Engineer: The surface this nanobody covers takes in strands, one face of a helix and nearby loops of a helix-turn-helix DNA-binding domain protein from unclassified Caudoviricetes.

The target sequence is: MRPGEIVGEQIAEEGFRIRVLPPRPGARPITLSVGPAPRRHQPPRRRLRPNARTLYWVVAGELSEDRDESEHISRHYDFGIAIRSALRRANKLAAEPRRRKGKS

The starting nanobody is: QVQLVESGGGLVQPGGSLRLSCAASGFTFRKYFMNWVRQPPGKGLEWVSGIGGSGSGTTYADSVEGRFTIIRDNDKKMVYLQMTSLKTEDTAVYYCARYVISGGSITFAHEGQGTQVTVSS

Here is the predicted structure of the unmutated complex.
């Protein structure tokens, strides 16, 4: 990946993966993922209307059913909104200054 | 290889109805969020509706909510758009698509030729 580059694609599990390389020297690519919250963290159907919407999480790293409630960066009931939220974070990382060395 | 084939478009009067179809192949269809998008004459792509892999998580653009219904059939690898109460502003080429990022912005990857919907008296 080139410095400051963002790439993203839909993946299985109703998900979307973003990779971003901050432009500072020595930075590693960062992964942000969007997808349905783990099943145990979805709103229960018995407590909600029969047509309850899917809850999507933005997380750092890869999607996993084993994640705890505290591991989401943000929560959304719309997949596109969740992707835009993740993309805002990725754009911030991509816009970091190149020169982090040599503080005066 | 991924293929998406749209069909069901046509010429219809305002207030009319159409049902669009999208046949998918080359990927594990049931596991992917799917969208309908449209391109009005001389304009860019506009998101219309989306649906999660299980058939839940349906969402609609404000301009079509209450008039359009997105449906999927995972056994047949099909996504549909049932359109009713059609307006002249619904005139567009319609595509089924997946989300992608290009140039630092969210947009759509469409692999098919699309299907033309024309709403005219």
């Amino acid at each position: 990946m080139r410095p400051g580059e963002i790439v993203g694609e839909q993946i299985a599990e109703e998900g979307f993966r973003i990779r971003v390389l901050p432009p500072r020297p020595g930075a590693r690519p960062i992964t942000l993922s969007v997808g349905p919250a783990p099943r145990r963290h979805q709103p229960p159907r018995r407590r909600l209307r029969p047509n309850a919407r899917t809850l999507y999480w933005v997380v750092a790293g890869e999607l996993s059913e084993d994640r705890d409630e505290s591991e989401h960066i943000s929560r959304h009931y719309d997949f596109g909104i969740a992707i835009r939220s993740a993309l805002r974070r990725a754009n911030k990382l991509a816009a970091e200054p190149r020169r982090r060395k040599g503080k005066s | 290889q991924v293929q998406l084939v749209e069909s069901g478009g046509g010429l219809v009067q305002p207030g009319g109805s159409l049902r669009l179809s999208c046949a998918a192949s080359g990927f594990t269809f049931r596991k992917y969020f799917m969208n309908w998008v449209r391109q009005p004459p001389g304009k860019g792509l506009e998101w219309v509706s989306g649906i999660g892999g299980s058939g839940s998580g349906t969402t609609y653009a404000d301009s079509v909510e209450g008039r359009f219904t997105i449906i999927r059939d995972n056994d047949k690898k099909m996504v549909y758009l049932q359109m009713t109460s059609l307006k002249t502003e619904d005139t567009a080429v319609y595509y089924c698509a997946r989300y992608v990022i290009s140039g630092g912005s969210i947009t759509f990857a469409h692999e098919g030729q699309g299907t033309q919907v024309t709403v005219s008296s």

How do they meet?

Analyst: Every structure here is computed, and every outcome reflects how a prediction rates the interface, with nothing measured. Numbering runs sequentially along each chain, without an antibody scheme. Binder residues 31 to 33 lie along target Gln10 to Glu14, and the binder loop around Ser54 reaches target Glu14 and Thr54. Binder Tyr99, Ile101 and Ile106 cover a largely hydrophobic patch including target Phe16 and Ile83.

Engineer: What does the binder mutation Y32Q do?

Analyst: It ranks far lower than the start. Tyr32 rests against target Gln10, Ile11 and Ala12 and hydrogen-bonds to the Ala12 backbone. With glutamine, the nanobody cannot be placed reliably, suggesting that this strand needs the broad ring against it.

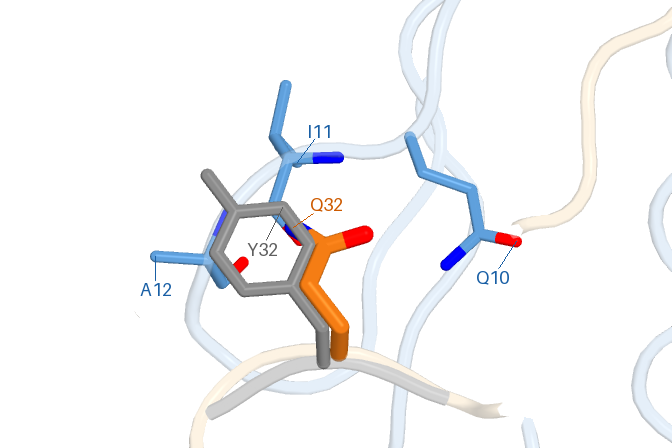
Y32Q is overlaid on the earlier pose, with the old side chain gray, the new one orange and target Gln10, Ile11 and Ala12 blue. Throughout, dashed lines are the polar contacts of just the one model drawn; the text follows the consensus of the predictions, so the two can differ.

Engineer: And V100I?

Analyst: The modelled interface improves, making this the incumbent, the design to beat. Valine and isoleucine both only graze target Gly8 and Phe16, so the contacts do not explain the gain.

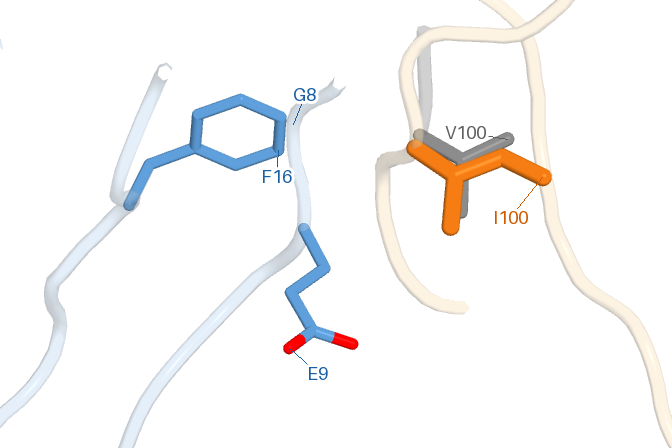
V100I is shown beside target Gly8, Glu9 and Phe16.

Engineer: What about S54K with G57H?

Analyst: The pair ranks far lower. Binder Ser54 has a backbone hydrogen bond with target Glu14, and binder Gly57 brushes target Ala52 and Thr54. The variant has no dependable pose. Bulkier residues may crowd this loop, but the round cannot separate their effects.

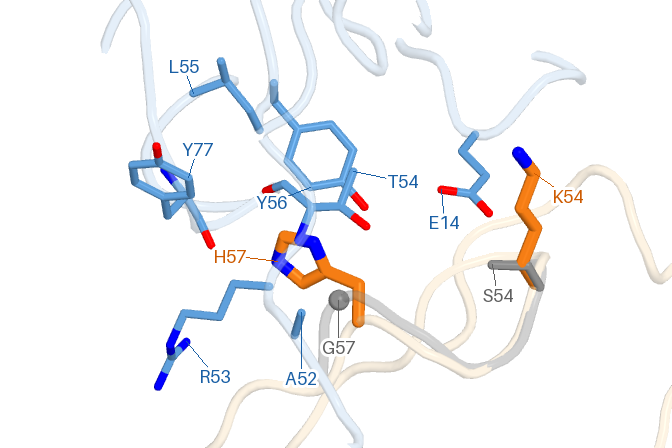
S54K and G57H are overlaid on the earlier pose near target Glu14, Ala52 and Thr54.

Engineer: How do Y32T and F33Y fare together?

Analyst: The modelled interface deteriorates sharply. Threonine removes the ring lying along target Gln10 to Ala12, while tyrosine adds a hydroxyl to the ring meeting target Phe79. Either could be why no convincing complex emerges.

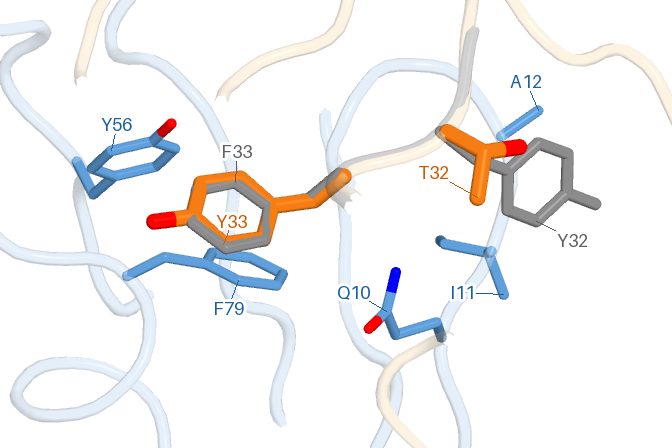
Y32T and F33Y are overlaid on the earlier pose beside target Gln10, Ala12 and Phe79.

Engineer: What happens with I106L?

Analyst: It ranks higher and joins V100I in the incumbent. Ile106 sits against Ile83, Arg84 and Leu87 on the target helix, and leucine keeps Ile83 and Arg84. Its different branching may fit the helix more comfortably, though the contacts alone show no advantage.

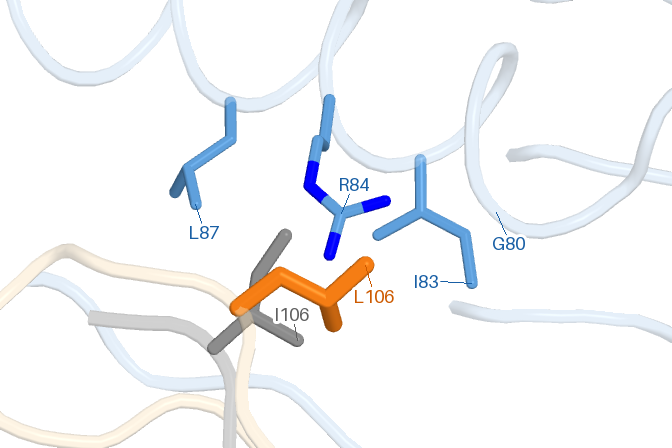
I106L is shown with target Ile83, Arg84 and Leu87.

Engineer: And S56H with S105T?

Analyst: The modelled interface improves, and both are carried forward. Ser56 hydrogen-bonds to target Thr54, whereas histidine lies against target Arg45, Pro50 and Ala52 and hydrogen-bonds to the Pro50 backbone. Binder residue 105 only skims target Leu87 either way. A ring offering both packing and a polar bond seems the likelier contributor, but neither mutation is tested alone.

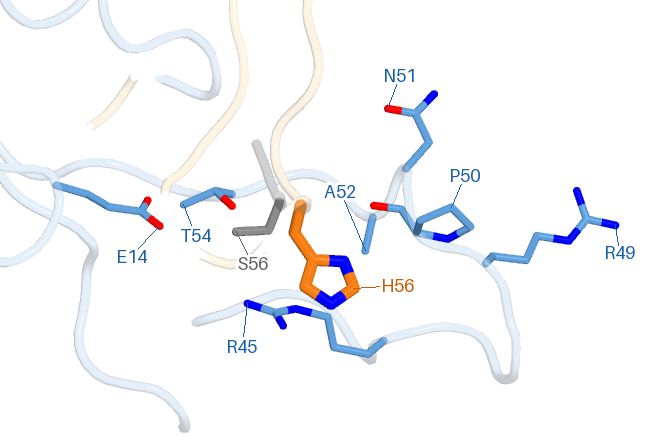
S56H is shown among target Arg45, Pro50, Ala52 and Thr54.

Engineer: What comes of N35Y with I100L?

Analyst: That variant ranks far below the incumbent. Binder Asn35 has only glancing contact with target Gln10, as does binder Ile100 with target Gly8 and Phe16, yet replacing them leaves the pose uncertain. Such light contacts explain little; the nanobody's own packing may be disturbed.

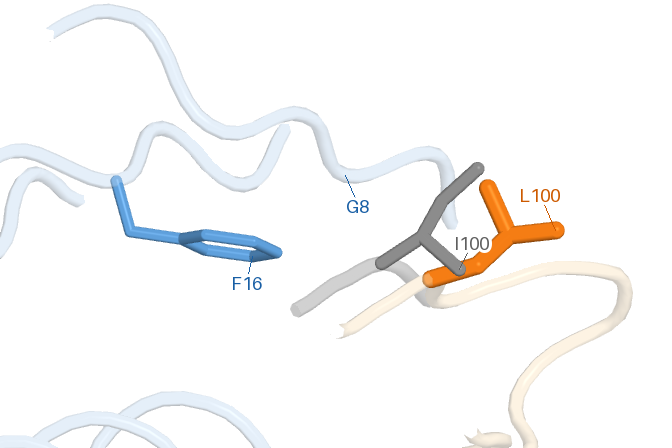
I100L is shown near target Gly8 and Phe16.

Engineer: How about K31E with L106P?

Analyst: The modelled interface deteriorates badly, leaving no trustworthy pose. Lys31 forms a salt bridge with target Glu13, which glutamate would be expected to repel. Proline constrains the backbone where Leu106 meets target Ile83 and Arg84. Either mutation could be responsible.

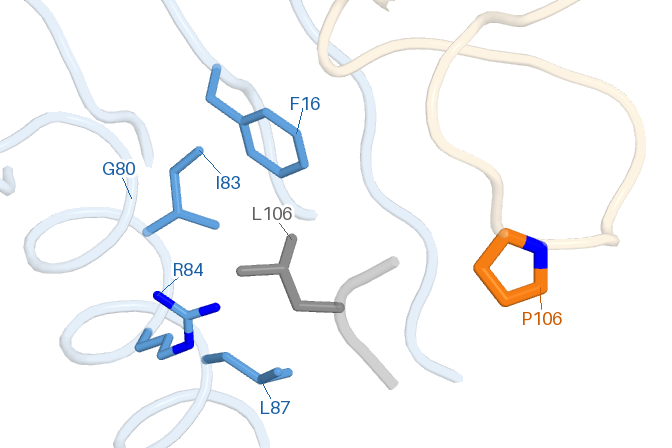
L106P is overlaid on the earlier pose by target Ile83 and Arg84.

Engineer: What does Y99V do?

Analyst: It ranks much lower. Tyr99 spans strand and helix, touching target Gln10, Phe16, Phe79, Gly80 and Ile83, with a backbone hydrogen bond to Gln10. Valine is probably too short to bridge them, and the prediction finds no reliable placement.

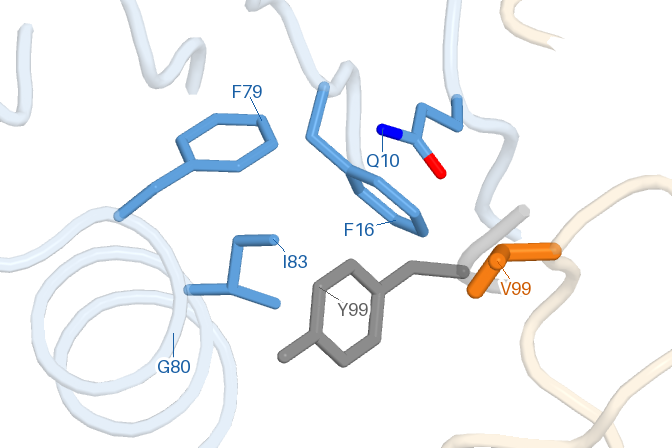
Y99V is shown among target Gln10, Phe16, Phe79 and Ile83.

Engineer: And G53W with H56T?

Analyst: Together they rank lower. Trp53 keeps glycine's backbone hydrogen bond to target Glu14 and adds packing there, but binder Ser54 loses its own bond to that residue. Thr56 merely grazes target Pro50 and Ala52, giving up histidine's packing and hydrogen bond. The losses appear to outweigh the added contact.

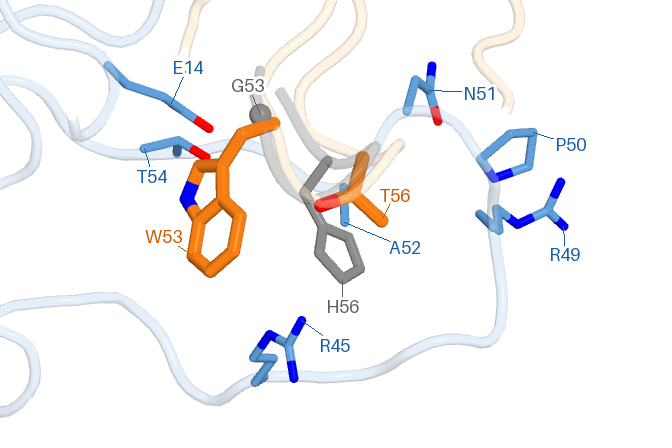
G53W and H56T are shown with target Glu14, Pro50 and Ala52.

Engineer: What about G57H alone?

Analyst: The modelled interface deteriorates greatly. In the incumbent, Gly57 makes a backbone-to-backbone hydrogen bond with target Ala52. Histidine instead leans on target Thr54 and Tyr56, while binder Ser54 loses its bond to target Glu14 and binder His56 leaves target Ala52. A side chain here seems to displace the loop.

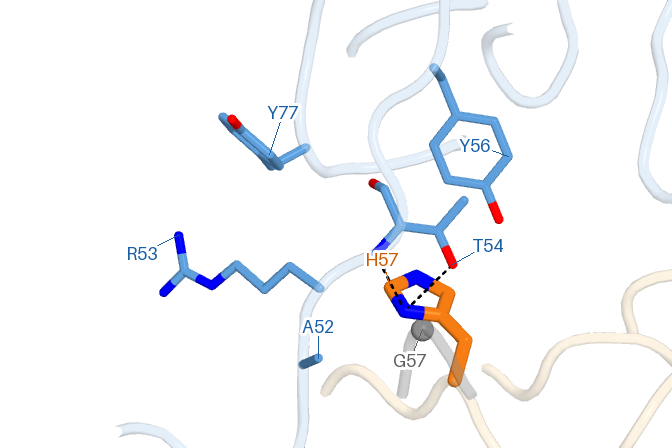
G57H is shown beside target Ala52, Thr54 and Tyr56.

Engineer: How does Y99M compare with the incumbent?

Analyst: It ranks far lower. Of tyrosine's target partners, methionine retains only Ile83, and binder His56 and Gly57 lose their hold on target Ala52. Taken with valine, this suggests that hydrophobicity cannot substitute for tyrosine's size and flat shape.

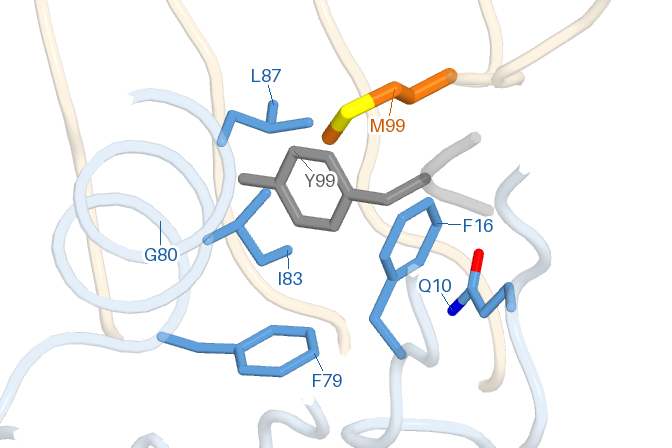
Y99M is shown among target Phe16, Phe79 and Ile83.

Engineer: And G53R with H56W?

Analyst: A steep drop in rank follows, with no credible pose. Gly53 bonds through the backbone to target Glu14, and His56 fits against the target loop around Pro50. The larger replacements may not fit, although their separate effects are unknown.

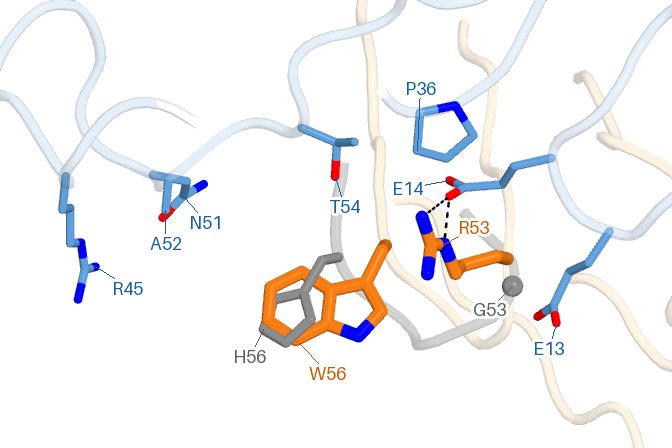
G53R and H56W are shown near target Glu14, Arg45 and Ala52.

Engineer: What happens with G57I?

Analyst: The modelled interface deteriorates severely. Isoleucine trades glycine's bond to target Ala52 for contact with target Glu14 and Thr54. Further away, binder Lys31 loses its packing against target Ala12 and its backbone bond and salt bridge with target Glu13. As with histidine, bulk here appears to unseat other contacts.

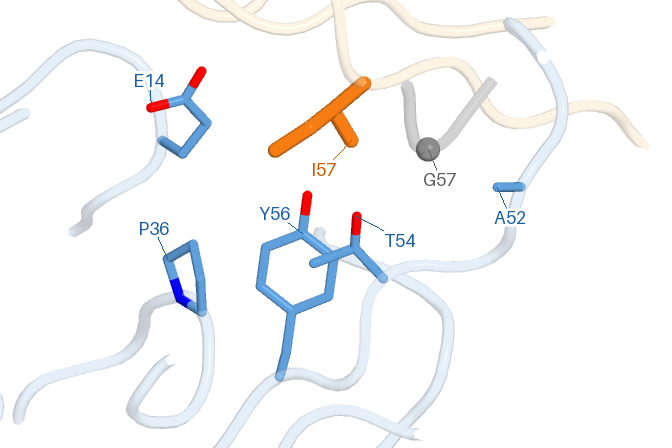
G57I is shown with target Glu14, Ala52 and Thr54.

Engineer: How about K31W?

Analyst: This one ranks lower. Tryptophan keeps target Ala12 and the backbone bond with target Glu14, but loses lysine's contacts with target Glu13, including the salt bridge. Binder Tyr32 and Arg98 also lose packing along the strand. New contacts from binder Ser54, Gly104 and Leu106 apparently do not compensate.

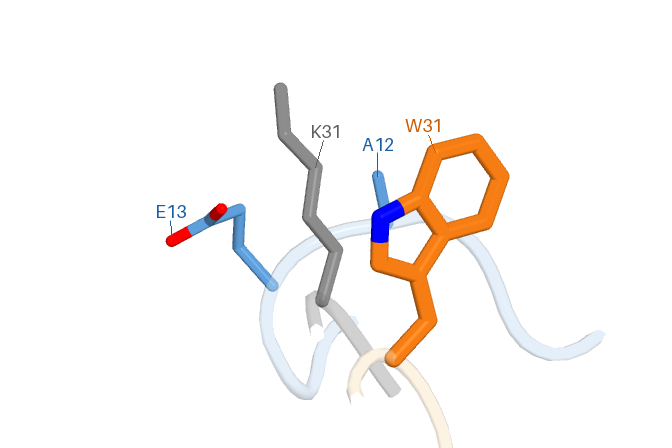
K31W is shown beside target Ala12 and Glu13.

Engineer: And F33S?

Analyst: It ranks far lower. Serine retains both the backbone hydrogen bond to target Gln10 and contact with target Phe79, while binder His56 slips off target Ala52. These contacts hardly explain so large a drop, though the ring may fill space that serine cannot.

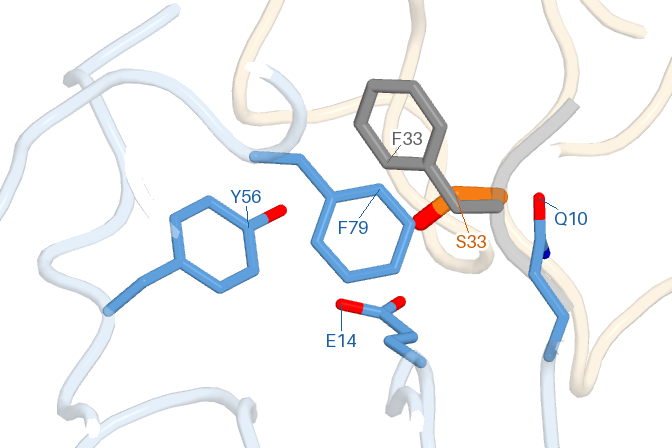
F33S is shown with target Gln10, Tyr56 and Phe79.

Engineer: Which design ranks highest overall?

Analyst: The one carrying S56H, V100I, S105T and I106L, which ranks far above the start and has a confidently predicted interface.

Its sequence is: QVQLVESGGGLVQPGGSLRLSCAASGFTFRKYFMNWVRQPPGKGLEWVSGIGGSGHGTTYADSVEGRFTIIRDNDKKMVYLQMTSLKTEDTAVYYCARYIISGGTLTFAHEGQGTQVTVSS

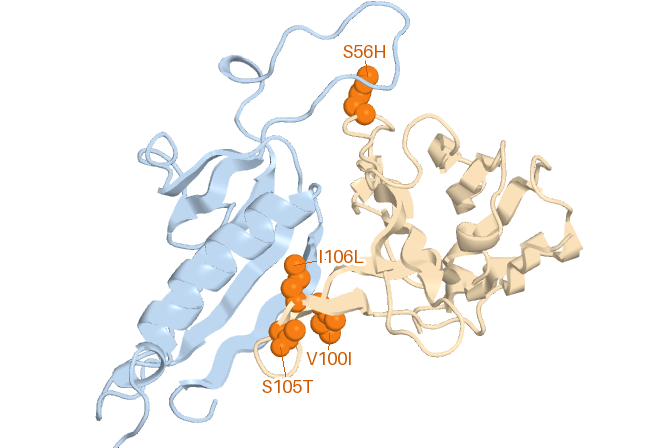
The whole complex shows the target in pale blue and the binder in pale orange, with side chains that differ from the start as orange spheres.

Engineer: So what does this target want from a binder?

Analyst: The predictions favor aromatic binder residues across the strand and helix: Tyr32 along target Gln10 to Ala12, Phe33 against target Phe79, and Tyr99 reaching from target Gln10 to Ile83. Hydrophobic binder Ile101 and Leu106 extend that cover, and isoleucine is preferred to valine at position 100. At the target's loops, the predictions favor binder Lys31 paired with target Glu13, binder His56 against target Pro50, and glycine at binder position 57, whose backbone bonds to target Ala52.

They disfavor replacing those aromatic rings, putting tryptophan at 31 or adding bulk at 57. Large residues at binder positions 35, 53 and 54, glutamate at 31 and proline at 106 also look unfavorable, though that evidence comes only from paired mutations.